# Fitting a helical minibinder to a DUF1934 protein

A β-sheet surface that mixes hydrophobic and polar side chains poses a problem of chemical matching: a binder must cover the greasy parts without depriving polar groups of both water and a partner. The target here was such a surface on a DUF1934 domain-containing protein from Thermoactinomycetaceae, and the binder was a 64-residue helical miniprotein.

Target sequence: MIPVKIYIESVIQSEPDQEPDVIKQEVNGRFQEKENGEWILKYEENSGTREEVKTSVKSMPERVTIIRQGAVSYRQSYEPGKTLGSVVHTPAGTTEMEVTTLAYERKLKGQEGWIDFSFLLHMGQQNLGKYQLSLRWMGGSWNESA

Starting binder: MKRRSSFKLKILRRIADRLERKVRKANGGDDEEEVEKRALIYIYYVFSLLGVDDSVEEVLSSLR

Co-folded model of the target and the binder:
Amino acid sequence: MIPVKIYIESVIQSEPDQEPDVIKQEVNGRFQEKENGEWILKYEENSGTREEVKTSVKSMPERVTIIRQGAVSYRQSYEPGKTLGSVVHTPAGTTEMEVTTLAYERKLKGQEGWIDFSFLLHMGQQNLGKYQLSLRWMGGSWNESA
Amino acid sequence: MKRRSSFKLKILRRIADRLERKVRKANGGDDEEEVEKRALIYIYYVFSLLGVDDSVEEVLSSLR
């Protein structure tokens, strides 16, 4: 895997007539292009604390799977036109979530690339709105300190 | 020491407030403890999507 800087943009629209919330983050991570069109991104949040979460993004041409392990733990796949579920563990408890994927696209150009996907979120029968995520990475000069 | 800008914290608090209100709107009449639990789960889940390096517990405690 190579070191990359990852830019995460999230657009959250919990109600359809409400202005969306937009959050942009940068995180250092690692990237690997595997065979058969699989890409893997890995990064961590809140490292060294009890809220630490390790994230793996496994991208295929037709779907992406997000695996989170730590304070928040789940495995969720996103495939356009499908509703797929996951069991989500958090410090406040456990629930089942479902996503209905609206769009998924990705591109790789040399040492940089992007993955975009959007979905509707449900917790039980409750519609929790629309979410759009953009992950962009660049091969960088940052060093992994030991 | 990690310090976040006050603008970013305001955005995170607004998001948490909106998520909590959405859960409460759909669960009016339910037991308050159960509604609060669902709202917290939802907030933790959404914050995991955002990739933020901020403590959810600190953001939540500032809502009081």
């Amino acid at each position: 895997m190579i070191p990359v800087k990852i830019y995460i943009e999230s657009v959250i629209q919990s109600e359809p007539d409400q202005e969306p919330d937009v959050i942009k983050q940068e995180v250092n991570g690692r990237f690997q292009e595997k065979e058969n069109g699989e890409w893997i991104l890995k990064y961590e949040e809140n490292s060294g604390t009890r809220e630490e979460v390790k994230t793996s993004v496994k991208s295929m041409p037709e779907r992406v799977t997000i695996i989170r392990q730590g304070a928040v733990s789940y495995r969720q796949s996103y495939e356009p036109g499908k509703t797929l579920g996951s069991v989500v563990h958090t410090p406040a408890g456990t629930t089942e979530m479902e996503v209905t994927t609206l769009a998924y696209e990705r591109k790789l150009k040399g040492q940089e690339g992007w993955i975009d996907f959007s979905f509707l979120l449900h917790m039980g029968q409750q519609n929790l709105g629309k979410y759009q995520l953009s992950l962009r990475w660049m091969g960088g000069s940052w060093n992994e300190s030991a | 020491m990690k310090r976040r800008s006050s603008f970013k914290l305001k955005i995170l608090r607004r998001i948490a407030d909106r998520l909590e209100r959405k859960v409460r709107k759909a669960n009016g009449g339910d037991d308050e403890e159960e509604v609060e639990k669902r709202a917290l789960i939802y907030i933790y889940y959404v914050f995991s999507l955002l990739g933020v390096d901020d403590s959810v517990e600190e953001v939540l405690s500032s809502l009081r």

All structures were computed, and each effect came from comparing predicted interfaces, with nothing measured in the laboratory. Every candidate was built on and compared with the baseline, the best design up to that point. Mutations always refer to the binder.

## 1. K8R

K8R, in helix 1, was predicted to be neutral. Lysine had hydrogen-bonded to target Gln25; arginine kept that bond and also reached the backbone of target Lys24. Either long, basic side chain seemed adequate, and lysine was retained.

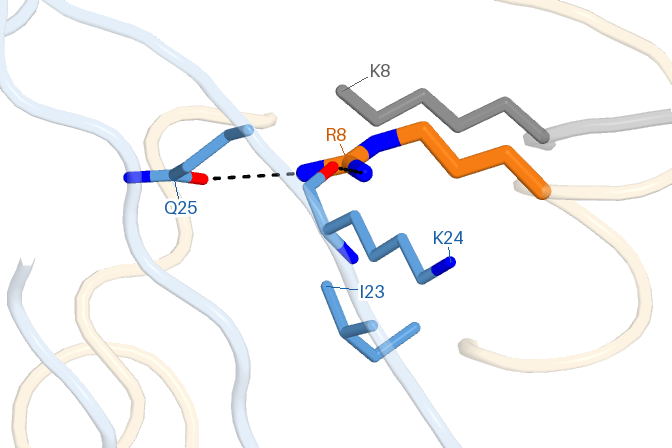
K8R beside target Ile23, Lys24 and Gln25, with the old side chain in gray, the new one in orange and target residues in blue. Here and below, any dashes link polar atoms that lie close in one sampled model; the text goes by what most predictions agree on, which may be fewer bonds.

## 2. I11D

Computed binding was essentially unchanged by I11D. The helix 1 isoleucine had rested against target Ile23, which aspartate only grazed. That hydrophobic contact apparently contributed little, and the baseline stood.

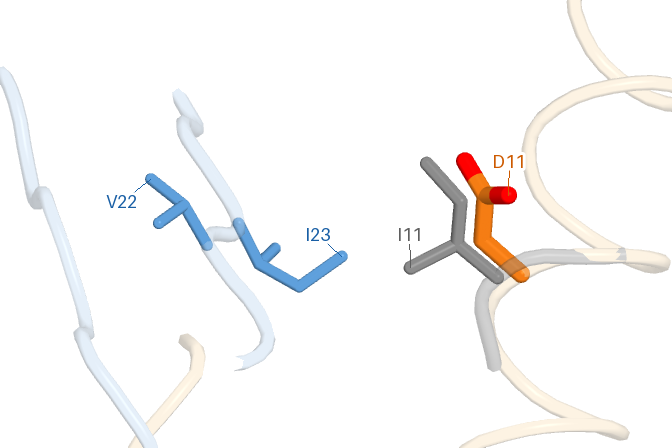
I11D with target Val22 and Ile23.

## 3. L49A

L49A, in helix 2, was predicted to be deleterious and was discarded. Leucine had nestled among target Phe119, Tyr131 and Leu133. Alanine lost these contacts, and a backbone hydrogen bond to target Arg68 did not compensate. A lone methyl group probably left this hydrophobic pocket underfilled.

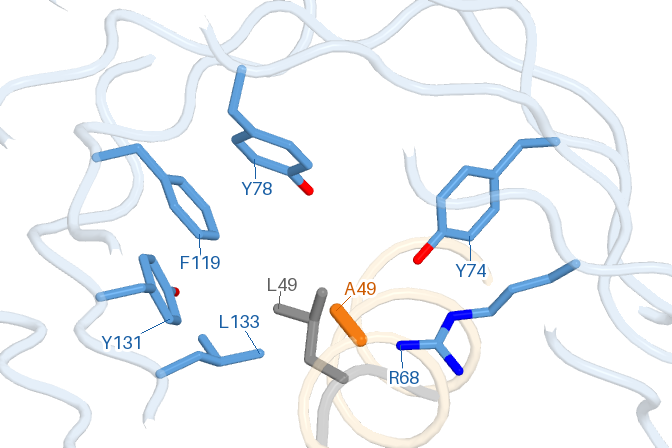
L49A with target Arg68, Phe119, Tyr131 and Leu133.

## 4. D53V

D53V, in helix 3, outperformed the baseline in silico and was carried forward. Aspartate had hydrogen-bonded to the backbone of target Asn46, whereas valine lay against target Glu51. Binder Asp54 also gained packing with both target residues. Removing a negative charge near the glutamate may have helped this segment settle.

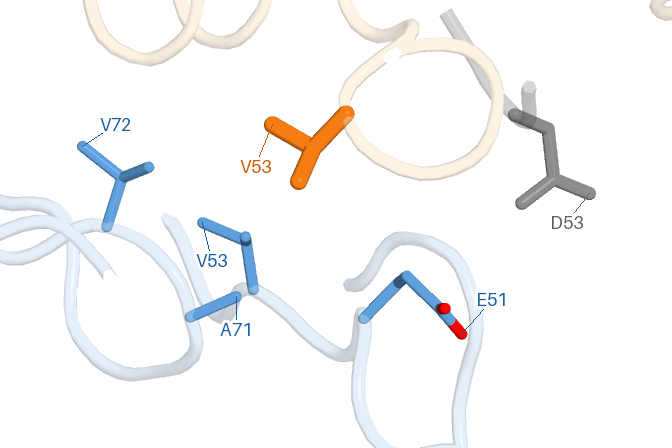
D53V with target Glu51, Val53, Ala71 and Val72, the old binder superimposed on the new pose.

## 5. D54V

With D54V, at the next position, computed binding went down sharply, so aspartate stayed. Both side chains touched target Asn46 and Glu51, and those contacts do not explain the drop. A branched hydrophobic residue may have suited the polar surroundings or the local backbone poorly.

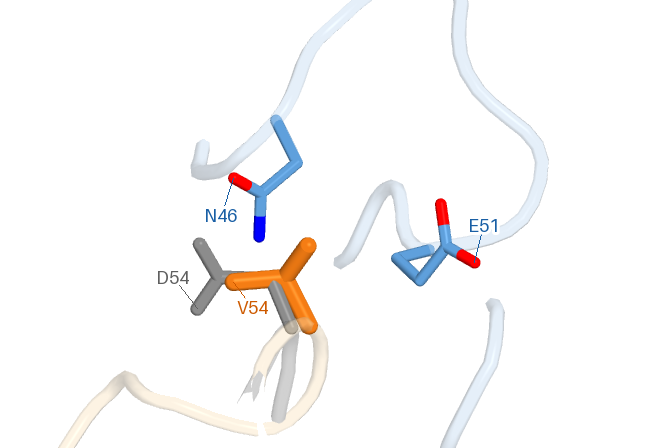
D54V with target Asn46 and Glu51.

## 6. R18N

R18N was predicted to be tolerated, though it was not adopted. In helix 1, arginine had formed a salt bridge with target Asp21 and a hydrogen bond with target Gln18. The shorter asparagine bonded to target Ser14 instead, suggesting that one polar contact could replace another here.

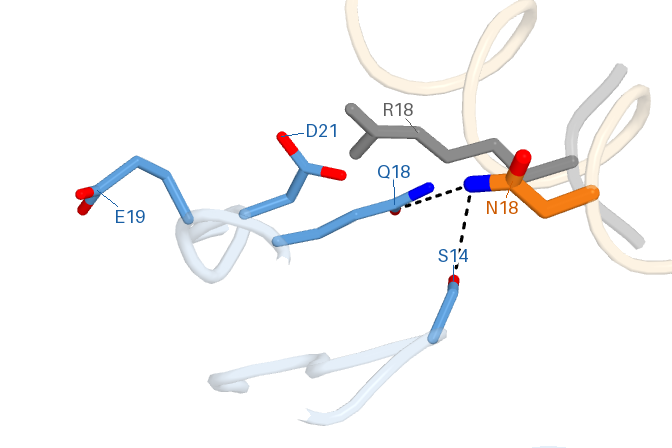
R18N with target Ser14, Gln18, Glu19 and Asp21.

## 7. D54N

D54N performed like the baseline in silico and did not replace it. Asparagine preserved the contacts with target Asn46 and Glu51 and added a hydrogen bond to Asn46. Taken with the valine result, this suggested that aspartate's shape or polarity mattered more than its charge.

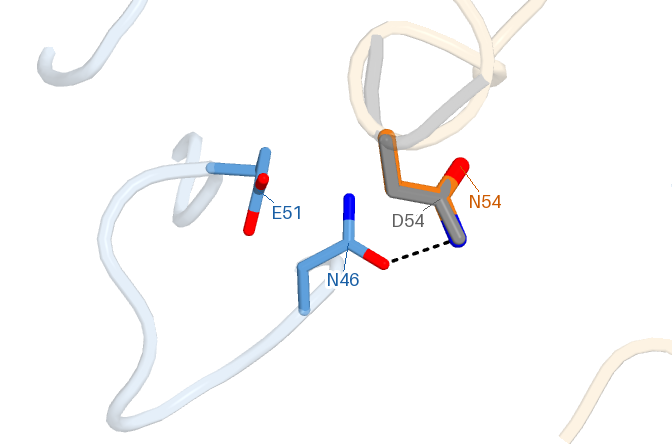
D54N with target Asn46 and Glu51.

## 8. I41M/Y44K

The helix 2 pair I41M/Y44K was predicted to be severely damaging and was rejected. Methionine kept isoleucine's contacts with target Ala92, Gly93 and Thr95 and added Thr94. Tyrosine had covered target Val72, Thr90, Pro91 and Ala92, but lysine reached only Thr90. Losing the broad aromatic face was a plausible cause, although neither mutation was tested alone.

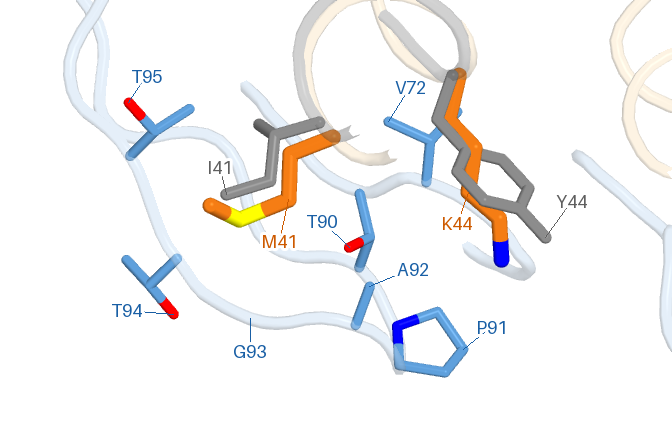
I41M/Y44K with target Val72 and the segment from Thr90 to Thr95.

## 9. R3S

R3S left computed binding about level and was not kept. Neither arginine nor serine made lasting contact with the target from this N-terminal loop.

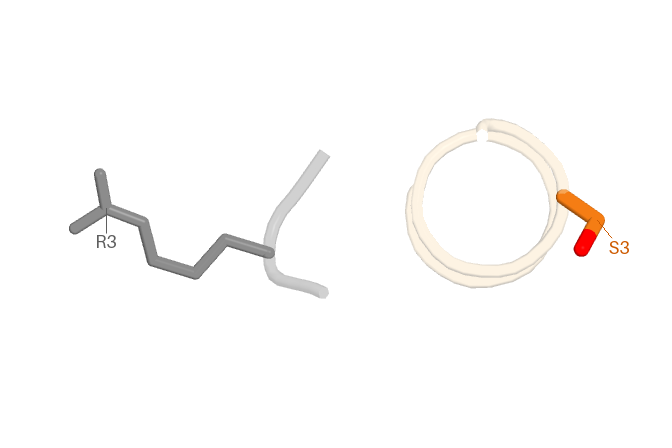
R3S, with the old binder superimposed on the new pose and no target residue near enough to draw.

## 10. L19I/K22M

Together, the helix 1 mutations L19I/K22M were predicted to be neutral, and the baseline remained. Leucine had only brushed target Leu128 and Tyr131, and isoleucine found no stable partner. Methionine gave up lysine's hydrogen bond to the backbone of target Ser14 but still lay against Leu128, perhaps because both side chains offer a long nonpolar stem.

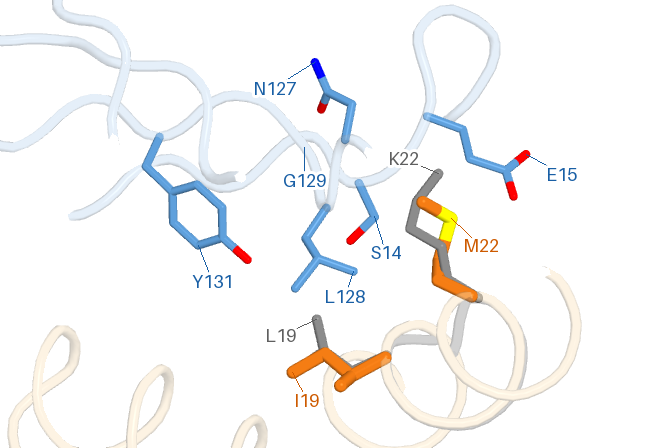
L19I/K22M with target Ser14, Glu15, Leu128 and Tyr131.

## 11. S48T/L50A

S48T/L50A, in helix 2, was predicted to be advantageous and joined D53V in the baseline. Serine had touched target Val72; threonine, with its extra methyl group, also met target Arg68. Alanine kept leucine's contact with target Ile23 but relinquished Ile12.

Elsewhere, binder Lys25 gained a salt bridge to target Glu15, and binder Asn27 a hydrogen bond to target Gln126. The redistribution of bulk may have reseated the helices, but the gain could not be assigned to either mutation.

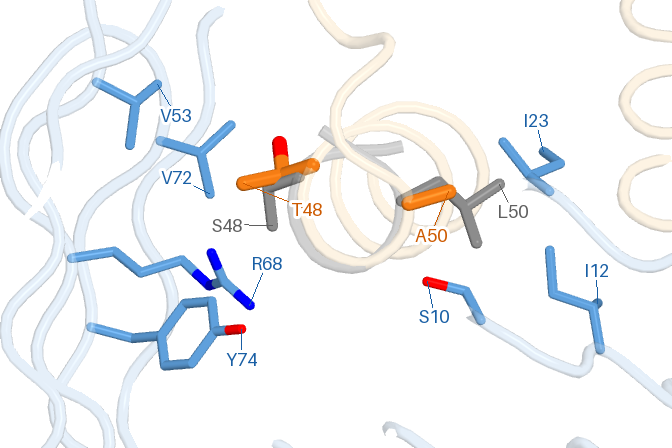
S48T/L50A with target Ile12, Ile23, Arg68 and Val72.

## 12. Y45F

Y45F, in helix 2, was predicted to be tolerated but brought no gain, so tyrosine stayed. Both rings sat against target Tyr74, Val88, Met97 and Leu121. The hydroxyl appeared dispensable in this largely nonpolar pocket.

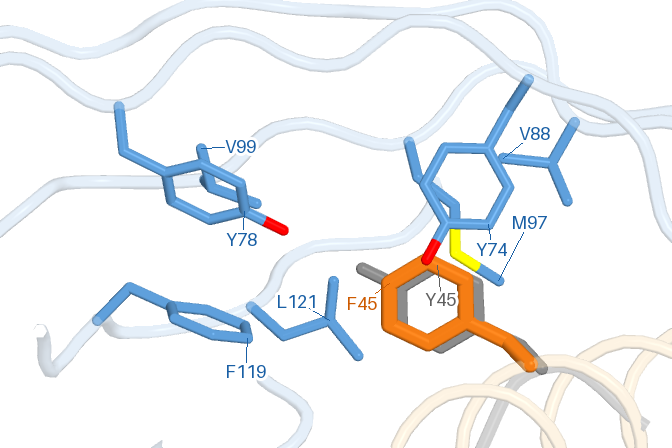
Y45F with target Tyr74, Val88, Met97 and Leu121.

## 13. R18P/G51N

R18P/G51N underperformed badly in silico and was dropped. Arginine had paired with target Asp21, while the loop glycine had skimmed target Gln25 and Glu45. The candidate could not be placed reliably, so its new contacts were unknown. Proline can disrupt a helix, and replacing glycine can strain a turn; either or both may have been responsible.

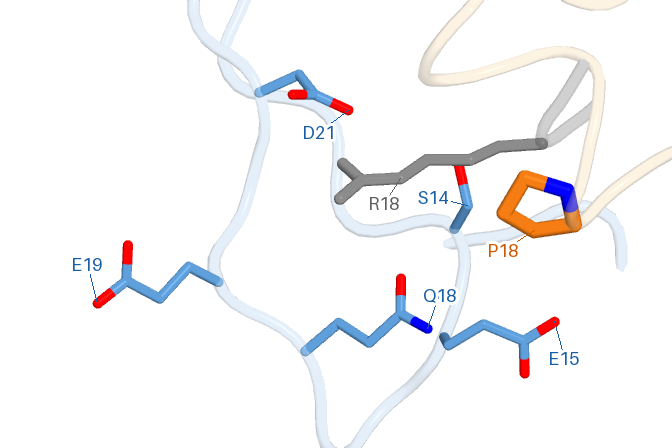
The R18P mutation with target Ser14, Gln18, Glu19 and Asp21.

## 14. L19M

L19M had little effect on computed binding and was not retained. Leucine had lightly touched target Ser14 and Tyr131, and methionine made no persistent contact. This helix 1 position seemed to contribute little directly.

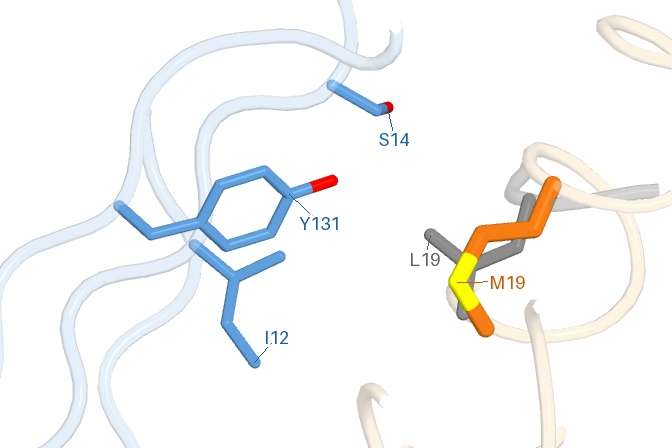
L19M with target Ile12, Ser14 and Tyr131.

## 15. L19Y

L19Y was predicted to be strongly deleterious, and leucine stayed. Tyrosine pressed against target Ile12 and Ser14, going beyond leucine's glancing contact. Meanwhile, binder Val46 lost target Tyr131, binder Leu49 lost target Leu133, and the salt bridge from binder Lys25 disappeared. Unlike the aliphatic replacements, the bulky ring may have wedged more valuable contacts apart.

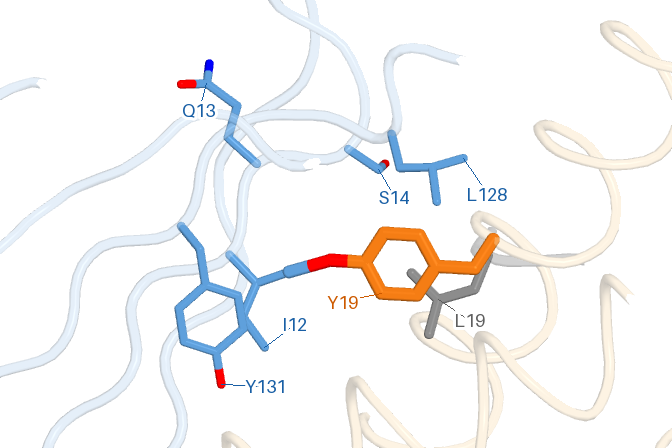
L19Y with target Ile12, Ser14, Leu128 and Tyr131.

## 16. E20F

E20F was predicted to be neutral and left the baseline in place. Neither glutamate nor phenylalanine engaged the target consistently from this helix 1 position, so the added hydrophobic surface apparently went unused.

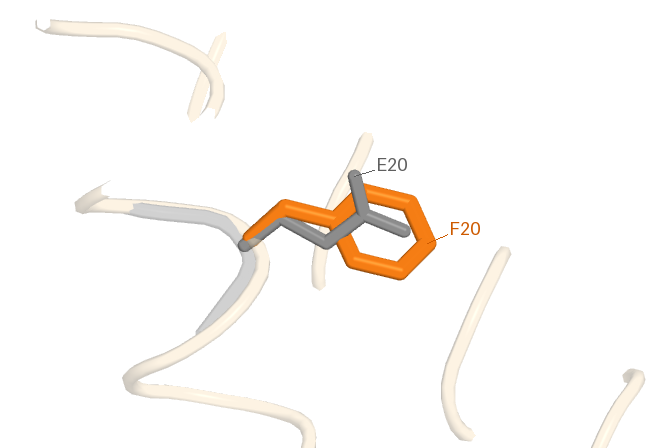
E20F, with no target residue close enough to be shown.

## What the predictions favored

The best design was candidate 11, carrying S48T/L50A/D53V. It far outperformed the starting binder in silico, and its interface was modelled with confidence.

Final binder: MKRRSSFKLKILRRIADRLERKVRKANGGDDEEEVEKRALIYIYYVFTLAGVVDSVEEVLSSLR

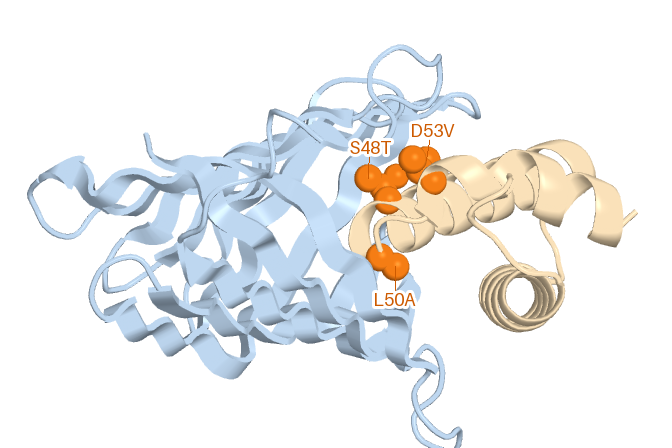
The final complex, with the target in pale blue, the binder in pale orange and the side chains changed from the start as orange spheres.

Helix 2 supplied the hydrophobic center of the interface. The predictions favored leucine over alanine at binder position 49, against target Phe119, Tyr131 and Leu133, and accepted either tyrosine or phenylalanine at 45. They also supported keeping binder Ile41 and Tyr44 around target Ala92, and adopting Thr48 with Ala50, although each pair was tested only jointly.

In helix 3, near target Asn46 and Glu51, the models preferred valine to aspartate at binder position 53, but a small polar residue, aspartate or asparagine, at 54. Helix 1 offered basic side chains to target Glu15 and Asp21 and accepted several substitutions, with position 19 suited to an aliphatic residue.

The predictions argued against emptying the pocket around binder Leu49, placing valine at 54, crowding position 19 with tyrosine, or introducing either I41M/Y44K or R18P/G51N.